Researcher: The target is a Rieske domain-containing protein from Sphingomonadaceae, and this may be only one domain of it. Its sequence: MKNEDRIEVAKLAELAAGESRAFCVRRQPILVCNSGGKIYAVANECSHAFQALEAGRIGAGWIACPAHGTRFDLATGEPLNPPAVENIATFPVEIENGRIFVDVSSIA
The starting design is an antibody Fv, VH then VL: VH: EVQLVQSGAEVKKPGESLNISCKASGYTFTDYGIAWVRQLPGKGLEWMGIIYPGYSSIRYSPSFQGQVTISADKSISTAYLQWRSLKASDSAVYYCARRNDSVGGLDLWGRGTLVTVSS VL: QSVLTQPPSVSGAPGQRVTISCAGSSSNIGGFRYVYWYQQLPGTAPKLLIYGKGERASGVPDRFSGSKSGTSASLAITGLQAEDEADYYCQSSPLLRAGVHVFGTGTKVTVL

Predicted structure:
Amino acid sequence: MKNEDRIEVAKLAELAAGESRAFCVRRQPILVCNSGGKIYAVANECSHAFQALEAGRIGAGWIACPAHGTRFDLATGEPLNPPAVENIATFPVEIENGRIFVDVSSIA
Amino acid sequence: EVQLVQSGAEVKKPGESLNISCKASGYTFTDYGIAWVRQLPGKGLEWMGIIYPGYSSIRYSPSFQGQVTISADKSISTAYLQWRSLKASDSAVYYCARRNDSVGGLDLWGRGTLVTVSS
Amino acid sequence: QSVLTQPPSVSGAPGQRVTISCAGSSSNIGGFRYVYWYQQLPGTAPKLLIYGKGERASGVPDRFSGSKSGTSASLAITGLQAEDEADYYCQSSPLLRAGVHVFGTGTKVTVL
């Protein structure tokens, strides 16, 4: 991960299990999620109707779109049920000294 | 019958405004997206943008952001594509198409609206 | 920027098999995005042929098939018929920014 592509987005202590935080990095909406203590970063929009995911319920390894209930796998971005049929983007996460870093190298 | 009915052909001059329409029937308008697709004479298909009327959400292709306005009126199940000031380069066929959530593709198309912009 | 490149034309005799390539990248086809295929007969609106993992849309003959591998997709037409003479477009979206889809450059199929 290039240093310029490694963005600190939050402290681990700021994000409890079941919580998420929205960020905009290089003009891309990103959502950082804590699912059962594991941190994920995904695009903060449903692939179906572009609704923000940040109000969505977080379960074991997934987040539900608050608008129409598609759950997305937080590790892969894969939709687990209709109406969405396409993945959302995912971003690698690093935890260092209680700090959450997101790899944004996929964002041009 | 499930269909998208587009407004008729338009002959316009540069600088004029235009609003073309796409009326849906035979299905629940607010359950699907409506995309607009441009086809320049003799050229391929170009995605312009999409609206989801049930969520009032709109997404434009970067090439069309600021160039057109996409909107919908849910009370009459109609989507619109609008120009404030036409250019000769806007001469094209404009299609509306429904994005089916179960399929993910554009499974229902209007017949197209021919727009001719000439001085 | 996401670009889906297709050959400008392909041709075949009646009864032959033709294939149409759709070359993408890791930011679209390779990003677990589905590839859709459309047929546009002369003077008509496009029609959905292929979606999902290669499913055919309603009413599409089984001589049309789609596949995807890595960063590319392919449409195959077996038993080529005169009515298959048309323009064909692939479609996918970039991995980022939902709702920003891209059509391929288009391929004219000519039946000899």
């Amino acid at each position: 991960m290039k240093n310029e592509d490694r963005i600190e987005v939050a402290k681990l202590a700021e994000l409890a299990a079941g919580e998420s935080r929205a960020f905009c990095v290089r003009r891309q909406p990103i959502l950082v999620c804590n699912s059962g203590g594991k941190i994920y970063a995904v695009a903060n929009e449903c692939s179906h109707a572009f609704q923000a995911l940040e109000a969505g319920r977080i379960g074991a390894g997934w987040i539900a779109c608050p608008a129409h209930g598609t759950r997305f796998d937080l590790a892969t971005g894969e939709p687990l049920n209709p109406p969405a049929v396409e993945n959302i983007a995912t971003f690698p996460v690093e935890i260092e000294n209680g700090r959450i870093f997101v790899d944004v190298s996929s964002i041009a | 019958e499930v269909q998208l009915v587009q407004s008729g052909a338009e002959v316009k001059k540069p600088g004029e405004s235009l609003n073309i329409s796409c009326k849906a029937s035979g299905y629940t308008f607010t359950d699907y997206g409506i995309a607009w697709v441009r086809q320049l004479p003799g050229k391929g298909l170009e995605w312009m943008g999409i609206i989801y009327p049930g969520y009032s959400s709109i997404r434009y292709s970067p090439s069309f952001q600021g160039q057109v306005t996409i909107s919908a009126d849910k009370s009459i199940s109609t989507a619109y594509l609008q120009w404030r000031s036409l250019k000769a380069s806007d001469s094209a066929v404009y299609y509306c198409a429904r994005r089916n959530d179960s399929v993910g593709g554009l499974d229902l198309w209007g017949r197209g609206t021919l727009v001719t912009v000439s001085s | 920027q996401s670009v889906l490149t297709q050959p400008p034309s392909v041709s075949g005799a009646p009864g032959q098999r033709v294939t149409i390539s759709c070359a993408g990248s890791s930011s679209n086809i390779g990003g677990f995005r589905y590839v859709y295929w459309y047929q546009q007969l002369p003077g008509t609106a496009p029609k959905l042929l292929i979606y999902g993992k290669g499913e055919r849309a309603s009413g599409v003959p089984d001589r049309f098939s789609g596949s995807k591998s890595g960063t590319s997709a392919s449409l195959a037409i077996t038993g080529l018929q005169a009515e298959d003479e048309a323009d064909y477009y692939c479609q996918s979206s970039p991995l980022l920014r939902a709702g920003v889809h891209v059509f391929g450059t288009g391929t004219k199929v000519t039946v000899l």
Where does the antibody sit?

Modeller: Mostly on loops: one running from Glu45 to Gln51, another from Val85 to Phe91, with Arg27 to Pro29, His68 and the stretch around Ile107 nearby. Rieske domains typically hold an iron-sulfur cluster through two cysteines and two histidines. Structures and outcomes here are all computed, not measured: each effect comes from comparing how a prediction model scores the interfaces. Binder residues carry H: or L:, numbered straight along each chain; residues without a prefix are the target's.

Researcher: The first mutant has one swap, H:Arg99→Tyr in CDR-H3. What happens to binding?

Modeller: Predicted binding is impaired, so the starting design remains the working design. H:Arg99 forms a salt bridge with Glu86, while the model can't settle where the tyrosine goes. Tyrosine carries no positive charge to offer that glutamate, which probably explains the loss.

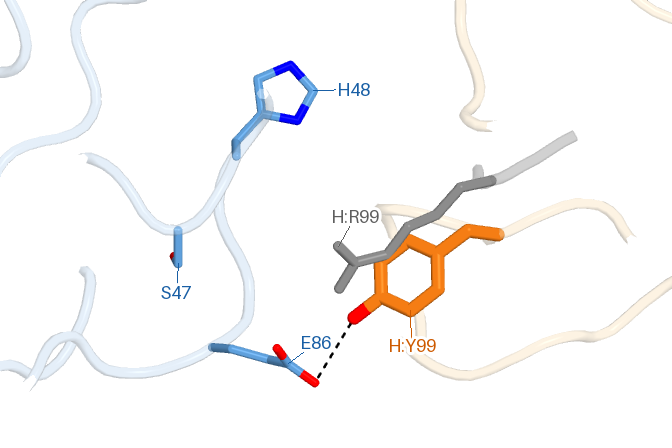
H:Arg99→Tyr, with the old side chain in gray, the new one in orange and the target's Ser47, His48 and Glu86 in blue. Only one of the repeated predictions is pictured each time, with dashes for its possible hydrogen bonds; a bond that most other predictions lack is treated as absent in the text.

Researcher: Next, three swaps together: H:Ile50→Thr and H:Tyr52→Ser in CDR-H2, and L:Tyr36→Phe in CDR-L1. Gain, loss or neutral?

Modeller: A predicted loss; the working design stands. H:Ile50 packs against Phe50, H:Tyr52 covers His48, Ala49 and Phe50 and hydrogen-bonds to the backbone of His48, and L:Tyr36 hydrogen-bonds to Glu86. None of the replacements is placed with confidence. Lost greasy surface and a lost hydroxyl could both contribute, but the mutant can't say which swap matters.

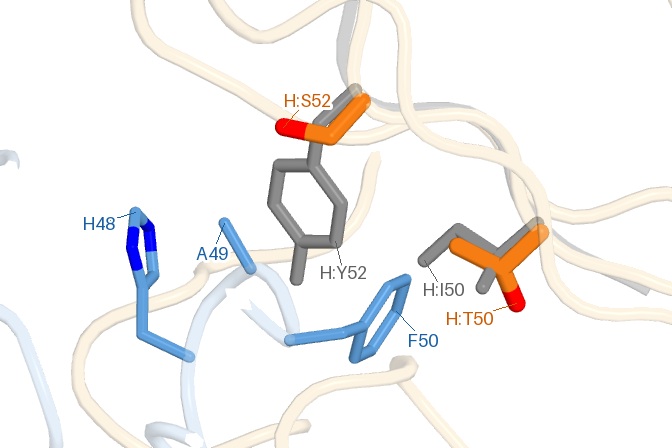
H:Ile50→Thr and H:Tyr52→Ser laid onto the earlier design's pose, beside the target's His48, Ala49 and Phe50.

Researcher: Is binding impaired by L:Tyr34→Lys, in CDR-L1?

Modeller: No, the model expects it to be enhanced, and L:Lys34 joins the working design. The tyrosine packs on Val85; the lysine only grazes Val85, Glu86 and Asn87. Elsewhere, L:Phe32 now packs on Thr76, L:Tyr36 on Glu86 and L:Arg97 on Glu45. A positive charge near Glu86 may help, though contacts this faint don't settle it.

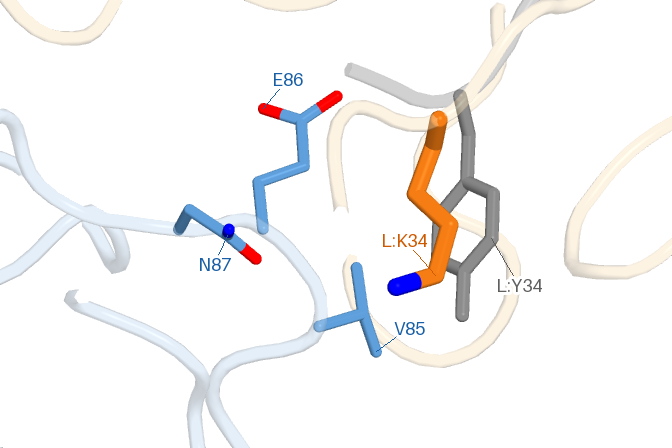
L:Tyr34→Lys beside the target's Val85, Glu86 and Asn87.

Researcher: And L:Leu95→Ile in CDR-L3, favourable or unfavourable?

Modeller: Neither; it looks neutral in the predictions, and the working design keeps its leucine. The isoleucine packs more firmly on Ala89 than the leucine does, but L:Arg97 stops packing on Glu45. The two side chains are similarly greasy and similar in size, which fits so small an effect.

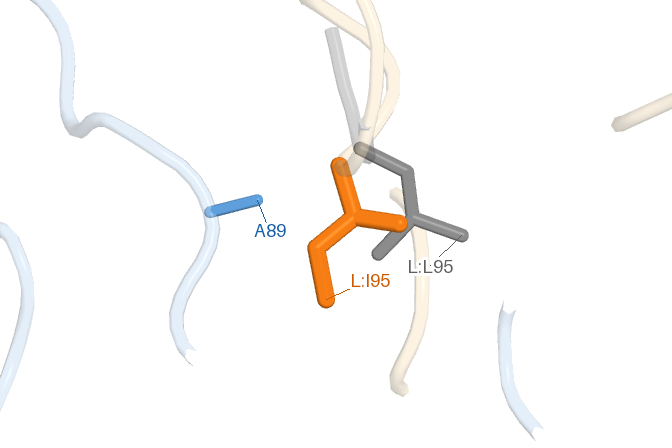
L:Leu95→Ile beside the target's Ala89.

Researcher: Another triple: H:Tyr52→Gln, H:Ser57→Leu and L:Lys34→Asn. How does binding fare?

Modeller: It is badly impaired, by prediction, and the mutant is dropped. Beforehand, H:Tyr52 packs on Ala49 and Phe50, H:Ser57 hydrogen-bonds to the backbone of Ala49 and packs on Phe50, and L:Lys34 makes its faint contacts. All three new side chains lack a confident position. Putting a polar glutamine against Phe50 may hurt, but the blame can't be divided among the swaps.

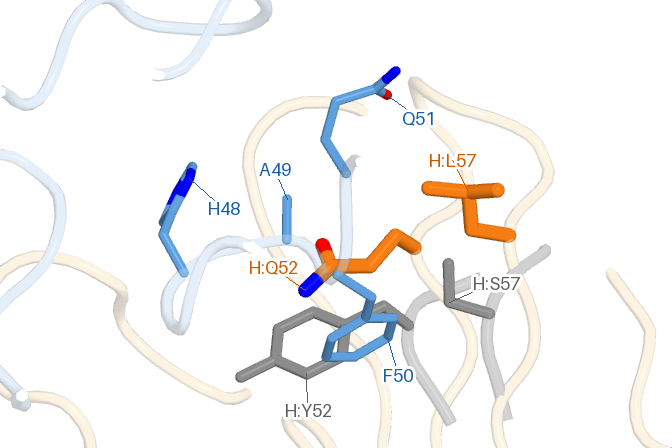
H:Tyr52→Gln and H:Ser57→Leu beside the target's His48, Ala49, Phe50 and Gln51.

Researcher: Then H:Ser57→Lys by itself. Gain, loss or neutral?

Modeller: Neutral, as modelled, so serine stays. Lysine gives up the hydrogen bond to the backbone of Ala49 but still packs on Phe50. That retained packing may be enough to hold binding level.

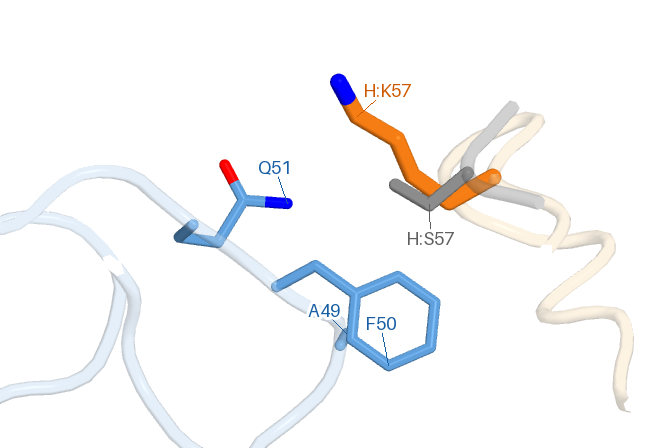
H:Ser57→Lys beside the target's Ala49, Phe50 and Gln51.

Researcher: Is binding impaired by H:Tyr52→Leu?

Modeller: Not according to the model, which predicts an improvement; H:Leu52 enters the working design. Leucine packs on the same Ala49 and Phe50 as the tyrosine, so a compact greasy side chain seems to suit this patch. The surroundings shift too. H:Arg99 trades its salt bridge with Glu86 for a hydrogen bond to the backbone of His48, and L:His101 picks up a hydrogen bond to Glu86. H:Ser57 loses its bond to Ala49, and L:Ala98 its packing on Ser47.

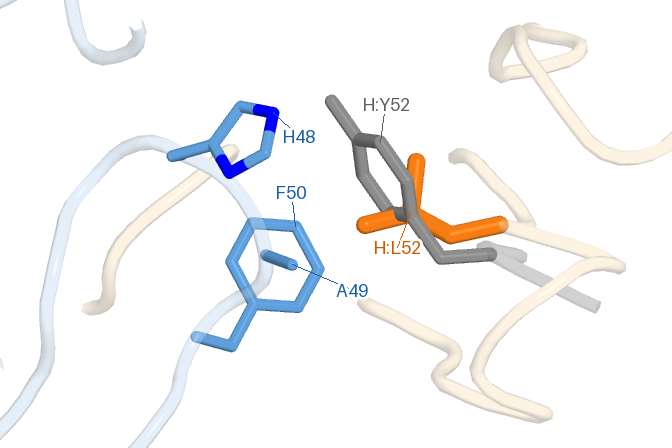
H:Tyr52→Leu beside the target's His48, Ala49 and Phe50.

Researcher: H:Arg59→Phe, also in CDR-H2: favourable or unfavourable?

Modeller: Strongly unfavourable in the predictions, and rejected. H:Arg59 forms a salt bridge with Glu45 and packs on Phe50. Phenylalanine can't make that salt bridge, and the model finds no reliable place for it. Losing the charge pairing is the likeliest reason.

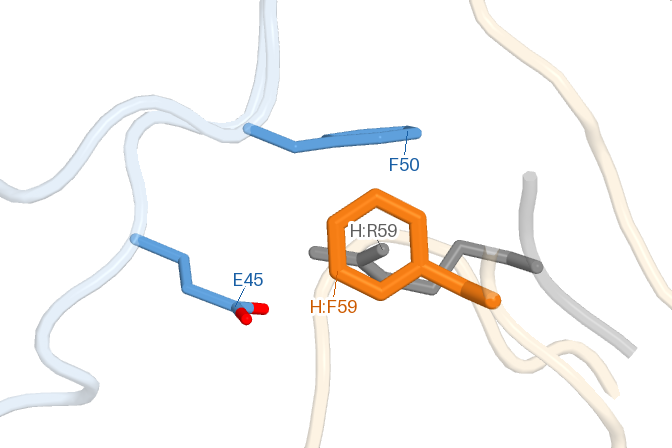
H:Arg59→Phe beside the target's Glu45 and Phe50.

Researcher: What does L:Leu96→Glu in CDR-L3 do to binding?

Modeller: It impairs it, the model predicts, so leucine stays. L:Leu96 packs on Ile107. The glutamate variant loses that and gains a hydrogen bond from its backbone to Gln28. A charged side chain is probably a poor match for greasy Ile107.

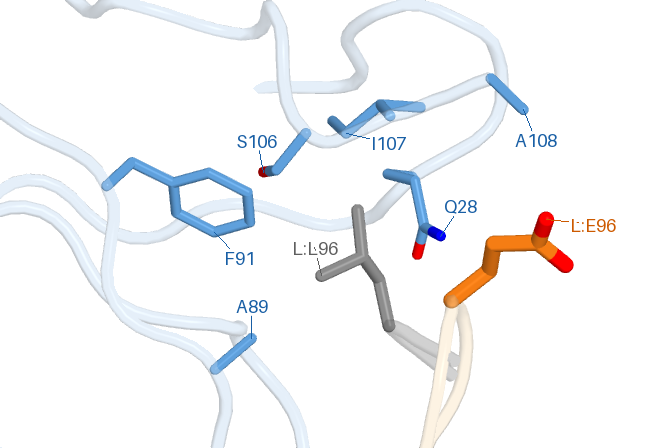
L:Leu96→Glu beside the target's Gln28, Ala89, Phe91, Ser106, Ile107 and Ala108.

Researcher: Back to CDR-H2 with H:Leu52→Glu. Gain, loss or neutral?

Modeller: A large predicted loss; H:Leu52 is kept. The leucine's packing on Ala49 and Phe50 goes, and the glutamate has no settled position. A negative charge is likely unwelcome on this greasy patch.

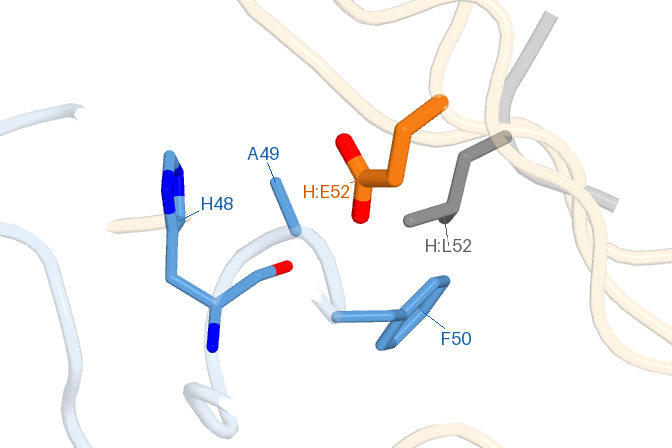
H:Leu52→Glu beside the target's His48, Ala49 and Phe50.

Researcher: Is binding impaired by L:Gly99→Asn, in CDR-L3?

Modeller: Yes, impaired, by the model's reckoning, and the glycine remains. It only brushes Phe50, and the asparagine has no lasting contact at all. The neighbours change more: L:Ala98 loses its backbone hydrogen bond to Glu45, L:Arg97 its packing on Glu45 and H:Ser57 its packing on Phe50, while the backbone of L:Arg97 gains a hydrogen bond to Gln28. The added side chain may disturb the loop around it.

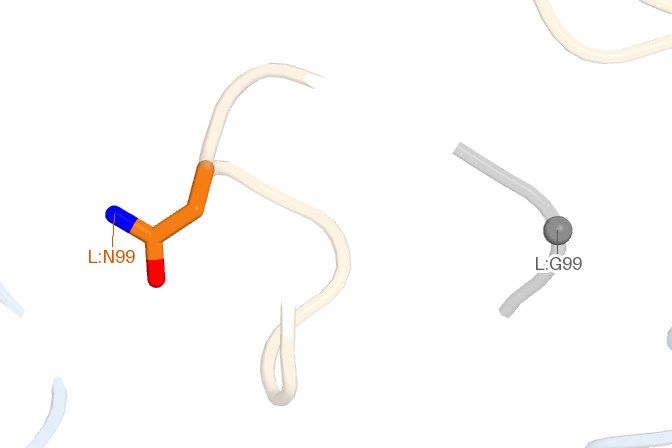
L:Gly99→Asn, with the old binder laid onto the new pose and no target residue close enough to be drawn.

Researcher: H:Leu52→Phe keeps that position greasy. Favourable or unfavourable?

Modeller: Very unfavourable, as predicted, so H:Leu52 stays. Oddly, phenylalanine still packs on Ala49 and Phe50. H:Ser57 regains its hydrogen bond to the backbone of Ala49 and H:Arg99 its salt bridge with Glu86, at the cost of its bond to His48. The contacts don't explain so large a drop; the bigger ring may simply fit less well.

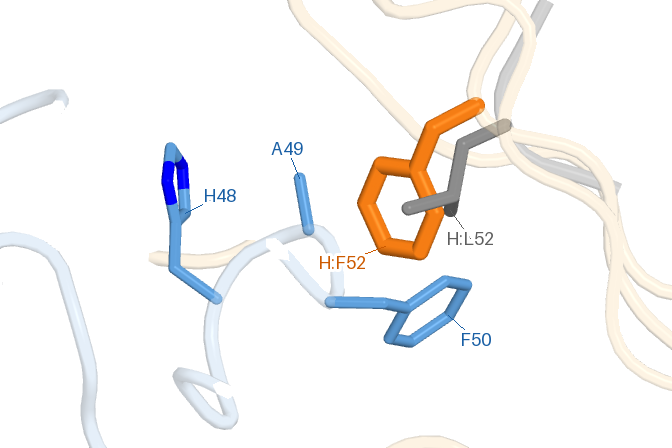
H:Leu52→Phe beside the target's His48, Ala49 and Phe50.

Researcher: Three light-chain swaps at once: L:Gly31→Ser, L:Lys34→Phe and L:Leu95→Ile. What happens to binding?

Modeller: Predicted binding improves, and all three go into the working design. L:Ser31 just grazes Ser106, where the glycine has no steady contact. L:Phe34 packs on Val85 and Glu86, where the lysine only skims the surface. L:Ile95 packs on Ala89, Phe91, Ser106 and Ile107, with a backbone-to-backbone hydrogen bond to Ala108. More greasy contact may be the benefit, but credit can't be assigned to any one swap; L:Leu95→Ile alone is neutral in the earlier working design.

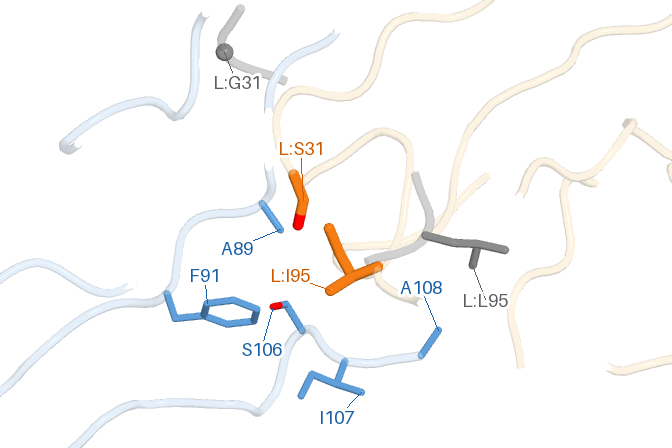
L:Gly31→Ser and L:Leu95→Ile beside the target's Ala89, Phe91, Ser106, Ile107 and Ala108.

Researcher: L:Arg33→Asn, in CDR-L1. Gain, loss or neutral?

Modeller: A large gain, on the model's prediction, and L:Asn33 is carried forward. The arginine's side chain hydrogen-bonds to the backbone of Asn87. The asparagine's reaches the backbone of both Val85 and Asn87, and it packs on Glu86 and Asn87, with its own backbone also bonding to Asn87. A short polar side chain seems to suit this exposed backbone. H:Arg99 gains a hydrogen bond to the backbone of Ser47, and some contacts with Ala108 disappear.

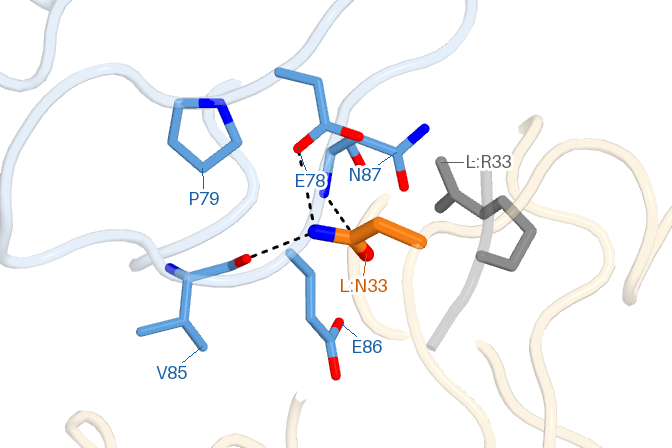
L:Arg33→Asn, with the old binder laid onto the new pose, beside the target's Glu78, Pro79, Val85, Glu86 and Asn87.

Researcher: Is binding impaired by L:Phe34→His?

Modeller: No, it's preserved in the predictions, but with no clear gain the working design keeps phenylalanine. Histidine still packs on Val85 and adds a hydrogen bond to its backbone, while packing on Glu86 goes and H:Arg99 loses its bond to Ser47. Those changes may roughly cancel.

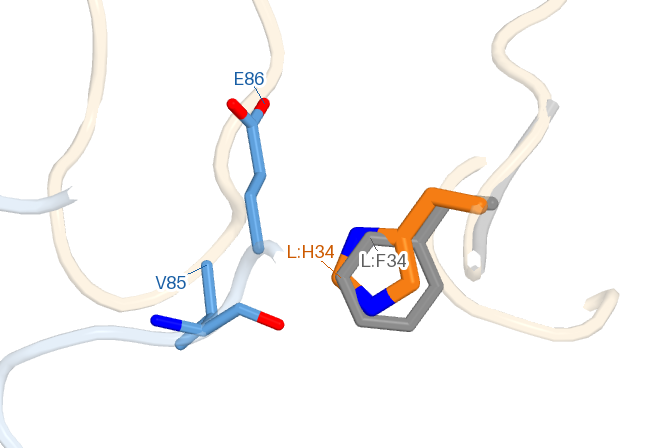
L:Phe34→His beside the target's Val85 and Glu86.

Researcher: So which design comes out best?

Modeller: The one completed by L:Arg33→Asn, which also carries H:Leu52, L:Ser31, L:Phe34 and L:Ile95. It is predicted to be far better than the start; whether it really binds is unknown.
Best design: VH: EVQLVQSGAEVKKPGESLNISCKASGYTFTDYGIAWVRQLPGKGLEWMGIILPGYSSIRYSPSFQGQVTISADKSISTAYLQWRSLKASDSAVYYCARRNDSVGGLDLWGRGTLVTVSS VL: QSVLTQPPSVSGAPGQRVTISCAGSSSNIGSFNFVYWYQQLPGTAPKLLIYGKGERASGVPDRFSGSKSGTSASLAITGLQAEDEADYYCQSSPILRAGVHVFGTGTKVTVL

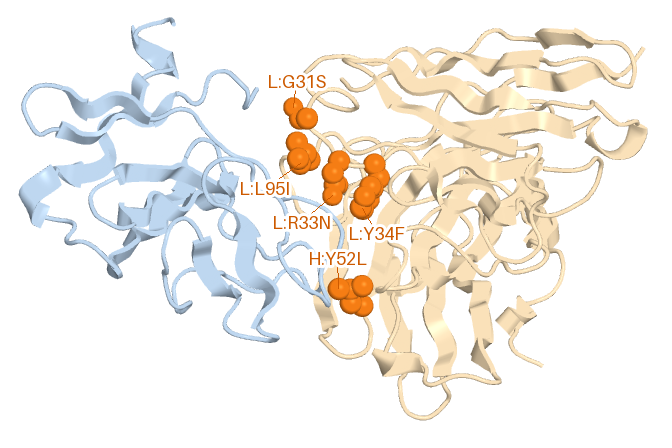
The whole final complex, with the target in pale blue, the binder in pale orange and the side chains that differ from the start as orange spheres.

Researcher: What does this target want from a binder?

Modeller: On the heavy chain, the predictions favor a compact greasy side chain at H:52, against Ala49 and Phe50. Leucine does better than tyrosine, while glutamate and phenylalanine do much worse. They favor keeping arginine at H:59 for Glu45, and at H:99, where it reaches Glu86 or the backbone of Ser47 and His48. H:57 accepts serine or lysine.

On the light chain, asparagine at L:33 is the clearest single gain, meeting the backbone of Val85 and Asn87. L:34 is more forgiving: lysine improves on tyrosine, and histidine matches phenylalanine, whose own benefit is seen only alongside other swaps. L:96 should stay greasy near Ile107, and L:99 is best left as glycine. Leucine and isoleucine look interchangeable at L:95 when swapped alone.

Avoid negative charge at H:52 and L:96, and avoid giving up the arginines that face the target's glutamates. H:Ile50 and L:Tyr36 make sensible contacts with Phe50 and Glu86, but they change only within a losing group, so their own importance remains unproven.